# Side-chain changes in a nanobody directed at a Lokiarchaeota PAS domain

A glutamate on a β-strand, in the company of isoleucine, valine, leucine and tyrosine, distinguished the binding site on the target, a PAS domain-containing protein from a Candidatus Lokiarchaeota archaeon. All structures and outcomes here were computed predictions, not laboratory measurements.

Target sequence: MGKNNINIEFFRGIIESIPAEIVIIDNNHKILLANKFAREKYSNSSPQLREGNSIFACHKNEKSHQIIQNAYDEIKKGKDRVYIYNSDETGKPAYLIAVRDSERNILGYYEWFE

Starting nanobody, numbered sequentially rather than by an antibody scheme: QVQLQESGGGLVQAGGSLRLSCTYSGQISSIYAMGWFRQAPGKERETVATINGGGTYTQYADAVKGRFTISRDNAKDTVYLEMNSLKPEDTAVYYCASIEGGPLRKPYKNWGQGTQVTVSS

Co-folded model of the target and the binder:
């Protein structure tokens, strides 16, 4: 019953409704989408959330760029989840999570907070 | 550079209430969250409460849940901590902090000077 009604709009709705920050990045390190929770979380500093923007386009020299690049390299080596740093809000770990197709090709990645 | 100024601290009897305020200014475009932290003598600074930019998500330390409320007024660039049912163990210097960063960026905090809260029996 629900299986026959699953389409792209339904998947968009799932991602949009998750009560956690989801920002999906492509293999060129550009933002593909940010869900509702993410857009609300960063509303005062949202310019970096626009689709098509590079996550590395910040003018500040950020150690985060190297941390993310290193984690993406581990994803390319086959890892599905790579620790990056702890959340300032909870103190708990954040991870880079690979997005793969059924043949395990990398489609992109996103950040996940425990 | 972000500048933070706490106010509203003082001496209050146990069971009483107090409202802390924190006004922030300067280069605030990278701030995505604000928080209250506290440090009692001889102890490490600990998180009390945090609030996101839109005011839609808050977190509280277990010790203050149900007694303290964090809120913000973005038109005044001010964050509040309403403290009710105060206990002597709430005695500490309370610090406001801004949390900067963004998606896929390691965040960092900027600290205010602190305001003393003393709860007497």
């Amino acid at each position: 019953m629900g299986k026959n009604n699953i389409n792209i709009e339904f998947f968009r709705g799932i991602i949009e409704s998750i009560p956690a920050e989801i920002v999906i990045i492509d293999n060129n390190h550009k933002i593909l989408l940010a869900n509702k929770f993410a857009r609300e979380k960063y509303s005062n500093s949202s310019p970096q959330l626009r689709e098509g923007n590079s996550i590395f386009a910040c003018h500040k020299n950020e150690k985060s760029h190297q941390i993310i690049q290193n984690a993406y390299d581990e994803i390319k080596k086959g890892k599905d989840r790579v620790y990056i740093y702890n959340s300032d809000e909870t103190g708990k770990p954040a991870y880079l999570i690979a997005v793969r197709d059924s043949e395990r090709n990398i489609l992109g990645y996103y950040e996940w907070f425990e | 550079q972000v500048q933070l100024q706490e106010s509203g601290g003082g001496l209050v009897q146990a069971g009483g209430s107090l409202r802390l305020s924190c006004t922030y200014s300067g280069q605030i475009s990278s701030i995505y969250a604000m928080g209250w932290f506290r440090q009692a003598p001889g102890k490490e600074r600990e998180t009390v409460a945090t609030i996101n930019g839109g005011g839609t998500y808050t977190q509280y330390a277990d010790a203050v849940k149900g007694r303290f409320t964090i809120s913000r007024d973005n038109a005044k660039d001010t964050v509040y901590l309403e403290m009710n049912s105060l206990k002597p163990e709430d005695t500490a210097v309370y610090y406001c902090a801004s949390i900067e960063g963004g998606p896929l960026r390691k965040p960092y905090k900027n600290w205010g000077q602190g305001t003393q809260v003393t709860v007497s029996s």

In the starting model, binder Leu104 in CDR3 lay against target Ile25, Ile55, Ile68, Tyr109 and that glutamate, Glu111, to which its backbone was hydrogen-bonded. Binder Pro103 met target Val23, Tyr42 and Leu49, while later CDR3 residues reached target Ser64, Tyr85 and Asp88. Binder Tyr32 and Tyr57 rested on the target helix carrying Phe37, Lys41 and Tyr42. Each round altered the best design so far, called the current lead.

## Round 1: G53S, Y57E and I99H

Combining G53S and Y57E in CDR2 with I99H in CDR3 ranked far worse than the starting design. Binder Tyr57 had packed against target Phe37, Gly53 had grazed target Ser43 and Asn44, and Ile99 had no consistent partner. The variant could not be placed reliably. Glutamate is a poor match for a phenyl ring, but this round could not apportion blame.

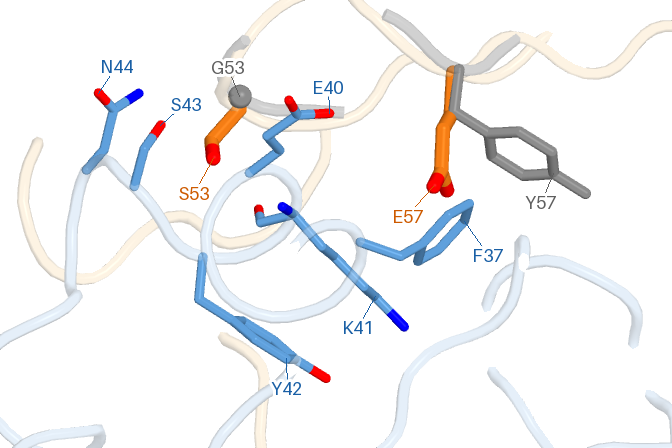
Y57E and G53S laid onto the earlier pose near target Phe37, Ser43 and Asn44, with old side chains gray, new ones orange and target residues blue. Only one of the repeated predictions is pictured each time, with dashes for its possible hydrogen bonds; the text goes by what most predictions agree on, which may be fewer bonds.

## Round 2: Y32R, G102S and L104D

Y32R in CDR1, with G102S and L104D in CDR3, was predicted to weaken binding greatly. Binder Tyr32 had leaned on target Lys41 and Tyr42, Gly102 had brushed target Tyr42 and Gln48, and Leu104 had occupied the largely nonpolar pocket. No dependable pose emerged. Burying aspartate beside target Glu111 would probably be costly, although that change was not isolated.

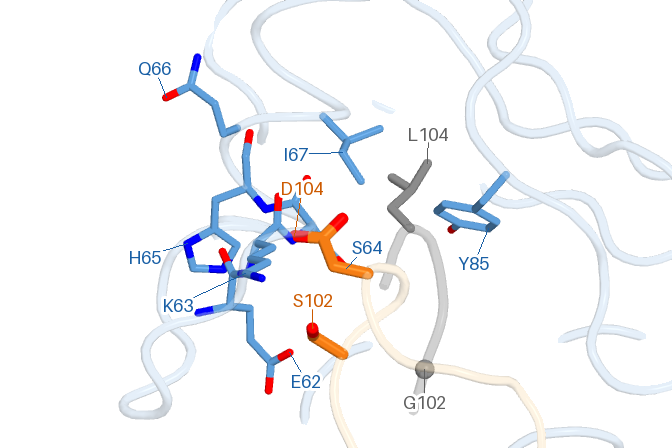
L104D and G102S overlaid on the earlier pose, with target Ser64, Ile67 and Tyr85.

## Round 3: G102E, P103N and P107F

The CDR3 changes G102E, P103N and P107F together underperformed by a wide margin in silico. They replaced a flexible glycine, the proline facing target Val23, Tyr42 and Leu49, and the proline against target Asp88. The binding mode became uncertain, leaving altered loop shape and added polarity as possible causes.

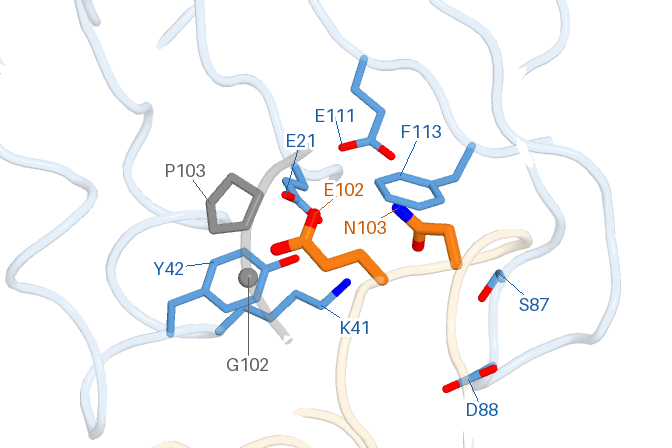
P103N and G102E superimposed on the earlier pose, with target Tyr42, Asp88 and Glu111.

## Round 4: Y108I

Y108I in CDR3 left the ranking essentially unchanged. The tyrosine had only skimmed target Lys60, and isoleucine was similarly marginal beside target Asn61 and Asp88. New contacts elsewhere, including a hydrogen bond from the binder's Gly53 backbone to target Asn44, brought no clear advantage, and the change was not kept.

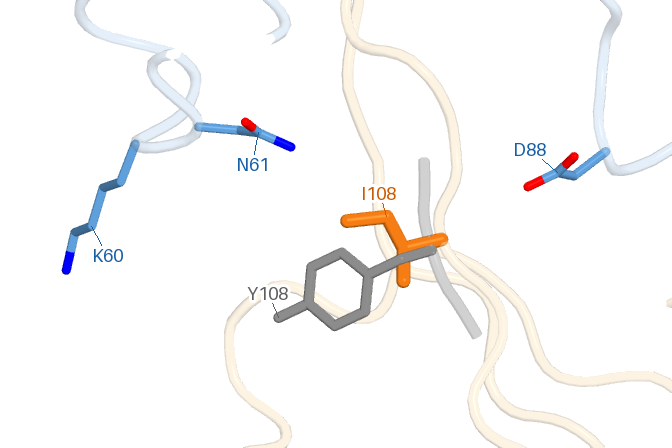
Y108I beside target Lys60, Asn61 and Asp88.

## Round 5: L104A

With L104A in CDR3, the modelled interface deteriorated. Leucine had spanned target Ile25, Ile55, Ile68, Tyr109 and Glu111, whereas the alanine variant had no trustworthy placement. Alanine can still offer a backbone hydrogen bond, so the result suggested that the pocket also needed nonpolar bulk.

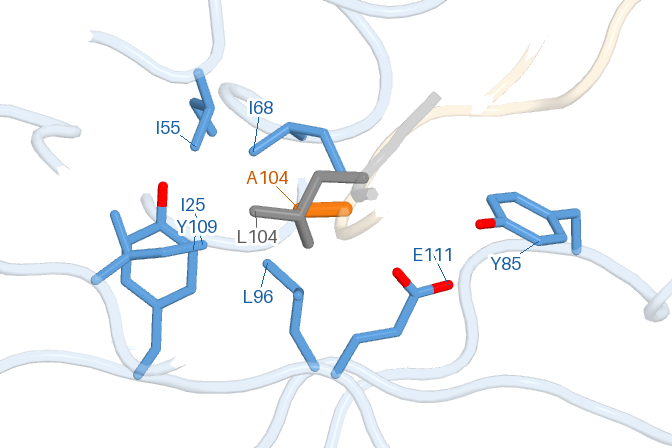
L104A among target Ile25, Ile55, Ile68, Tyr109 and Glu111.

## Round 6: G54Y

The CDR2 change G54Y ranked worse than the current lead. Glycine had made only glancing contact with target Ser43, and the variant's pose was too uncertain to interpret. An aromatic ring may have crowded this edge of the site, or the loop may have needed glycine's backbone freedom.

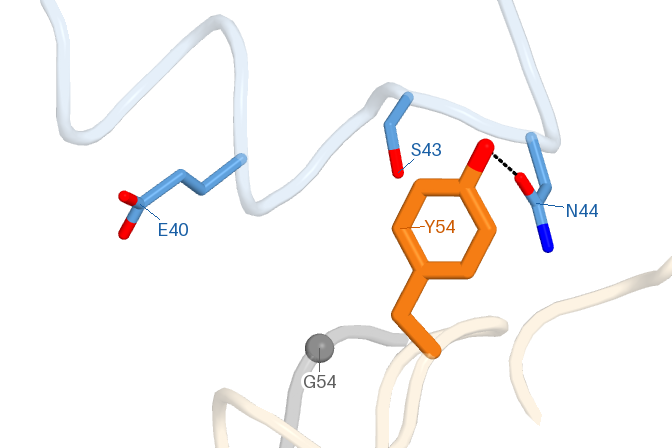
G54Y near target Glu40, Ser43 and Asn44.

## Round 7: P107L

P107L in CDR3 underperformed in silico. Proline had sat against target Asp88, and no reliable arrangement was found with leucine. A larger hydrophobic side chain plausibly fitted poorly beside that carboxylate, which prefers water or hydrogen-bond donors.

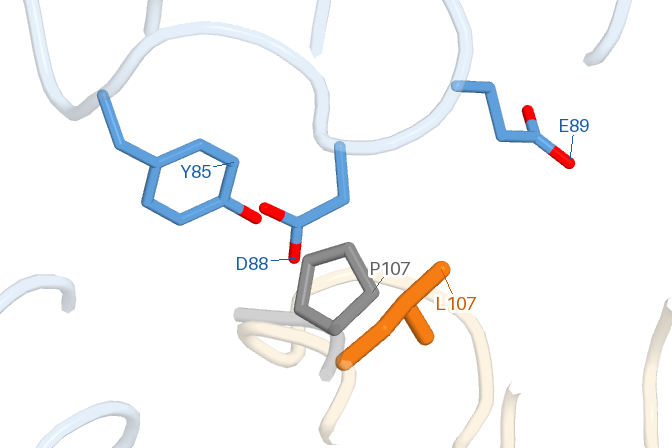
P107L with target Tyr85, Asp88 and Glu89.

## Round 8: T50I

The design carrying T50I in CDR2 ranked about level with the current lead. Isoleucine packed against target Glu89, which threonine had scarcely reached, but a hydrocarbon probably had little to offer a charged loop residue. The starting design remained the current lead.

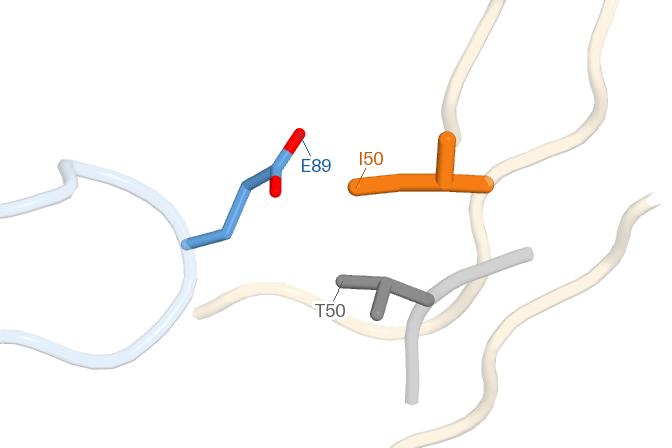
T50I next to target Glu89.

## Round 9: R105A

R105A in CDR3 improved the modelled interface and was carried forward. Arginine had bonded to target Tyr85 through its backbone; alanine kept that hydrogen bond and also packed against target His59. Nearby, binder Pro103 exchanged target Val23 for Ser46, Ile55 and Cys58. The long, charged side chain was apparently dispensable, and a methyl group may have let the loop settle more easily.

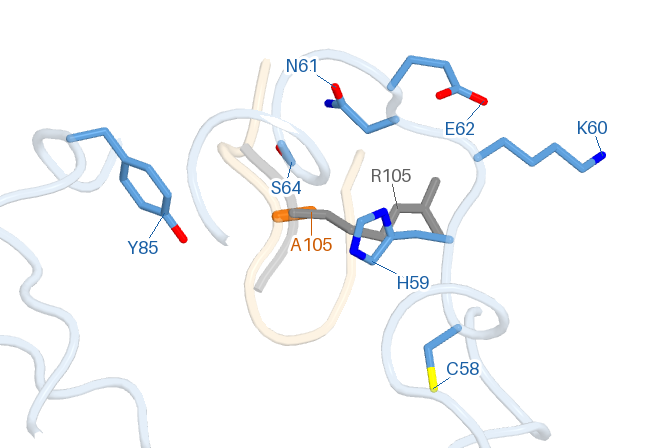
R105A with target His59, Ser64 and Tyr85.

## Round 10: I99K

Introducing I99K into CDR3 was predicted to weaken binding. Isoleucine had lightly touched target Glu89, and the lysine variant could not be positioned with confidence. Although target Asp88 and Glu89 might seem to invite a positive charge, their proximity did not guarantee a useful salt bridge.

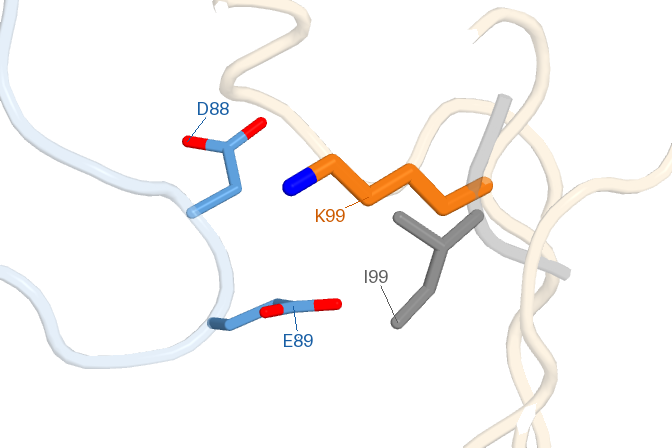
I99K laid onto the earlier pose beside target Asp88 and Glu89.

## Round 11: G53R

G53R in CDR2 ranked worse. In the current lead, the glycine backbone was hydrogen-bonded to target Asn44, whereas arginine simply lay against that residue. Trading a directional polar bond for contact with a flexible side chain may have been unfavorable in this setting.

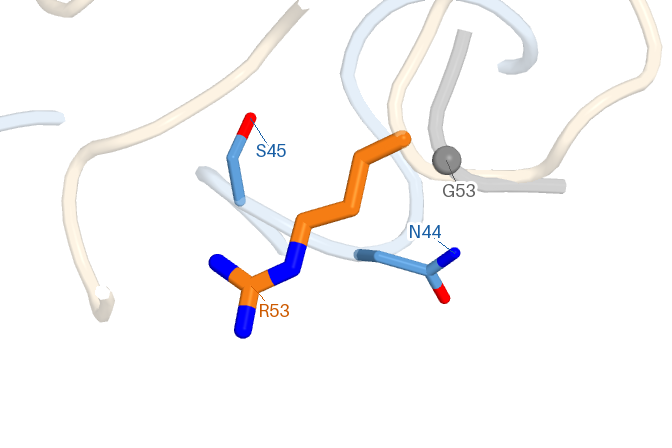
G53R near target Asn44 and Ser45.

## Round 12: I99H

When I99H was made alone in CDR3, the modelled interface deteriorated sharply. Isoleucine's faint contact with target Glu89 did not explain so large an effect, and the variant gave no credible pose. A nonpolar residue here might support the binder's own loop. This change may also have contributed to the result of round 1.

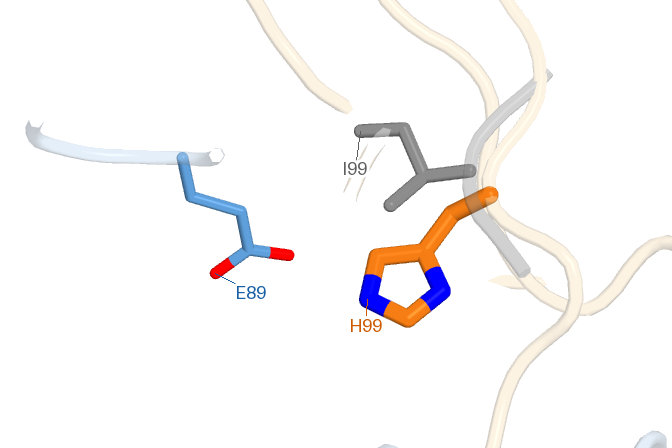
I99H overlaid on the earlier pose next to target Glu89.

## Round 13: G54V

G54V in CDR2 underperformed the current lead in silico. The valine backbone formed a hydrogen bond with target Asn44, which glycine had merely grazed. Despite further gains elsewhere, binder Tyr32 lost its packing against target Lys41 and Tyr42, and binder Pro103 left target Ser46. Together with round 6, this suggested that bulk at position 54 disturbed the binder's seating.

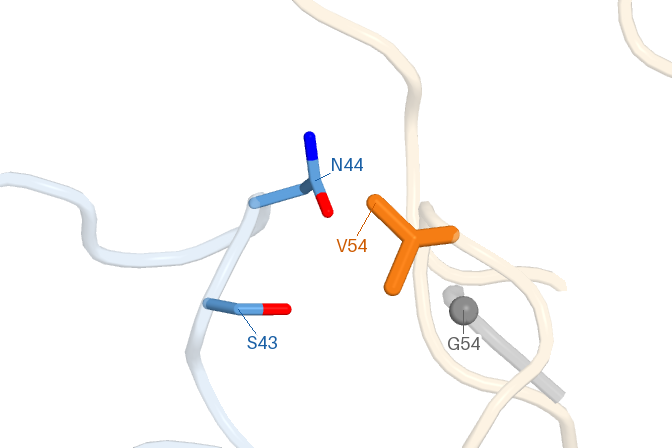
G54V beside target Ser43 and Asn44.

## Round 14: P103V

The CDR3 change P103V was predicted to weaken binding. Valine retained target Tyr42, Leu49 and a backbone hydrogen bond to His59, but traded Ser46, Ile55 and Cys58 for Val23. Contacts appeared elsewhere, yet binder Tyr32 again lost target Lys41 and Tyr42, and binder Ala105 lost target His59. Since both residues are nonpolar, proline's ring geometry probably mattered.

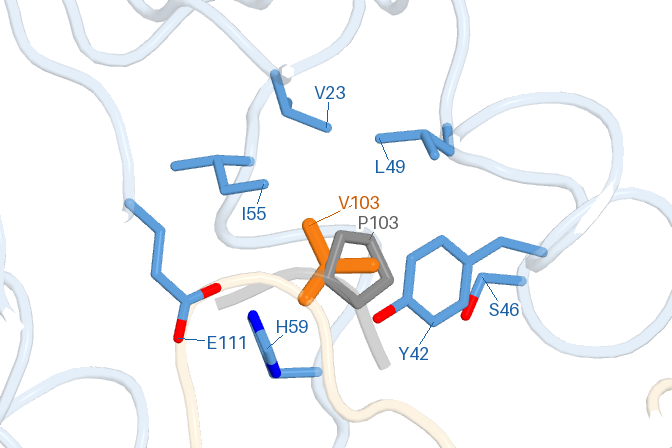
P103V among target Val23, Tyr42, Leu49 and His59.

## Round 15: K106P

K106P in CDR3 ranked better, and the variant became the current lead. Lysine had packed against target Tyr85 and made a backbone hydrogen bond to target Ser64. Proline gave up that bond, kept Tyr85 and added target Ile67. Binder Leu104 also reached target Leu96, and framework Thr47 bonded to the backbone of target Asp88. The ring likely suited the nonpolar Ile67–Tyr85 surface and may have stiffened the loop.

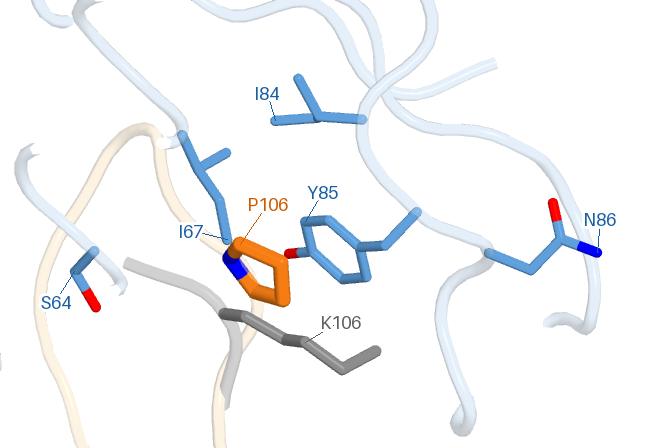
K106P with target Ser64, Ile67 and Tyr85.

## Round 16: P106R

With P106R at the same position, the modelled interface deteriorated. Arginine behaved much like the earlier lysine, recovering the bond to target Ser64 while losing Ile67. The links from binder Leu104 to target Leu96 and from binder Thr47 to target Asp88 also disappeared. This supported a preference for proline over long cationic side chains, and Pro106 stayed.

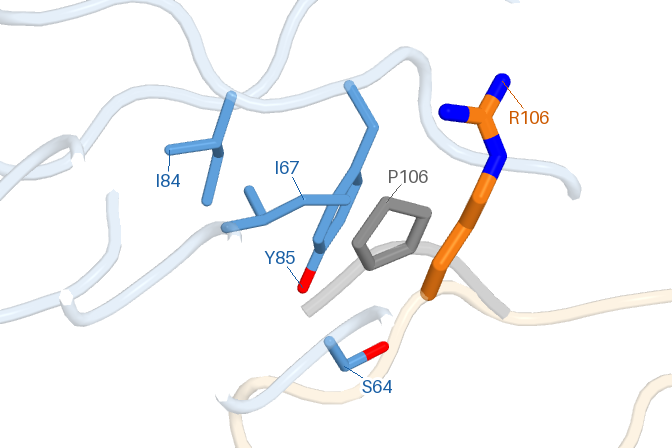
P106R near target Ser64, Ile67 and Tyr85.

## Round 17: I99F

I99F in CDR3 made no appreciable difference to the ranking and was not retained. Phenylalanine reached target Asp88, whereas isoleucine lacked a stable target contact in the current lead. Set against lysine and histidine, the result implied that hydrophobic character mattered more here than touching the target.

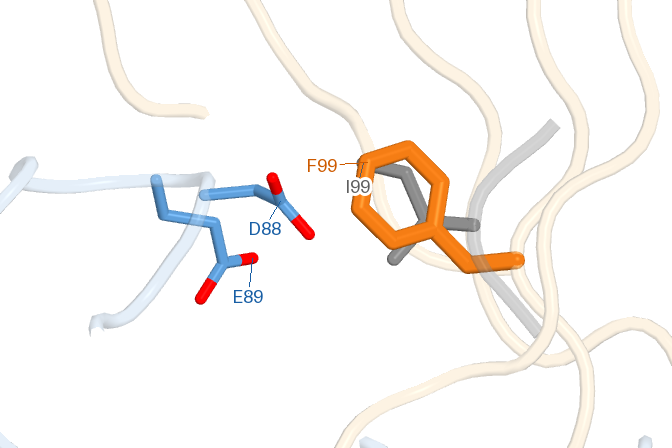
I99F beside target Asp88 and Glu89.

## Round 18: I31V, G53R and P107G

Together, I31V in CDR1, G53R in CDR2 and P107G in CDR3 outperformed the current lead in silico, and all were kept. Binder Val31, like isoleucine, only brushed target Ser45. Arg53 packed against target Asn44, which glycine by then hardly touched. Position 107 exchanged proline's contact with target Tyr85 for a backbone hydrogen bond to target Asp88.

Elsewhere, binder Tyr32 bonded to target Asp88, binder Thr47 reached target Thr90, and binder Asp62 formed a salt bridge with target Lys92. This round alone could not assign credit, and G53R by itself had ranked worse in an earlier background.

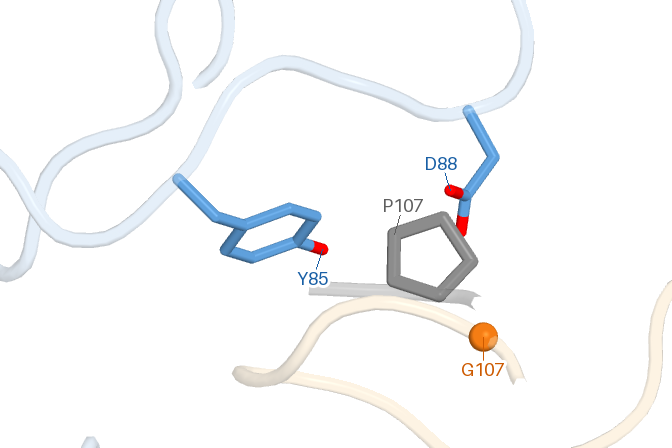
P107G with target Tyr85 and Asp88.

## Round 19: G107P

The CDR3 reversion G107P ranked worse and was discarded. Proline regained target Tyr85 but lost the backbone bond to target Asp88. Binder Tyr32 also lost its bond to that aspartate, and binder Thr47 its packing against target Glu89 and Thr90. This isolated a benefit of glycine, plausibly because it offers the amide hydrogen that proline lacks without the bulk of the leucine tried earlier.

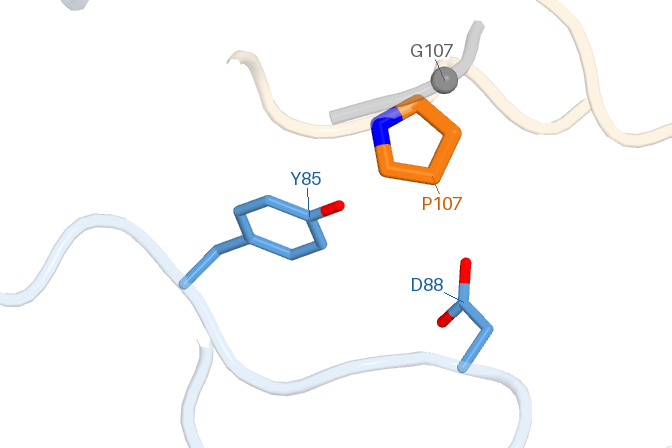
G107P beside target Tyr85 and Asp88.

## The final design

The round 18 design was the best overall, carrying I31V, G53R, R105A, K106P and P107G. It ranked far better than the start, and its interface was predicted with moderate confidence.

Final sequence: QVQLQESGGGLVQAGGSLRLSCTYSGQISSVYAMGWFRQAPGKERETVATINRGGTYTQYADAVKGRFTISRDNAKDTVYLEMNSLKPEDTAVYYCASIEGGPLAPGYKNWGQGTQVTVSS

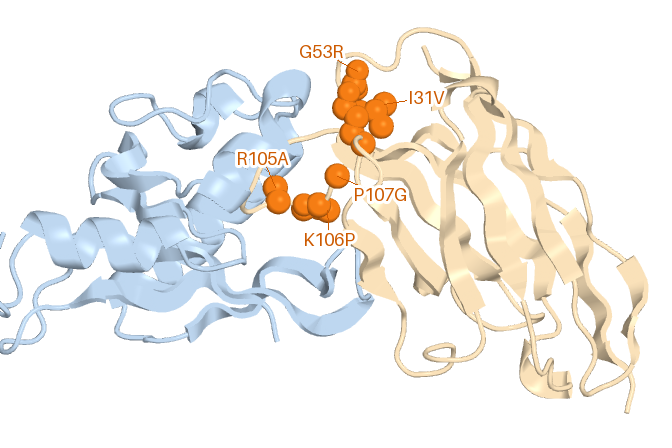
The final complex, with the target pale blue, the binder pale orange and side chains that differ from the start as orange spheres.

## What the predictions favored

The predictions favored a compact, largely nonpolar stretch of CDR3. Binder Leu104 filled the pocket while its backbone bonded to target Glu111. Prolines suited position 103, against target Val23, Tyr42 and Leu49, and position 106, against target Ile67 and Tyr85. Alanine was preferred to arginine at 105, and glycine at 107 presented its backbone to target Asp88.

Around this core, binder Tyr32 and Tyr57 covered the target helix bearing Phe37 and Tyr42, while binder Thr47, Asp62 and Lys109 supplied polar partners for target Asp88 and Lys92. None of these was tested individually, nor was a separate benefit shown for Val31 or Arg53.

The predictions disfavored trimming binder Leu104 to alanine, replacing Pro103 with valine, adding bulk at 54 or 107, long cationic side chains at 105 or 106, and lysine or histidine at 99. Extra hydrophobic contact with the target's acidic loop brought no predicted gain.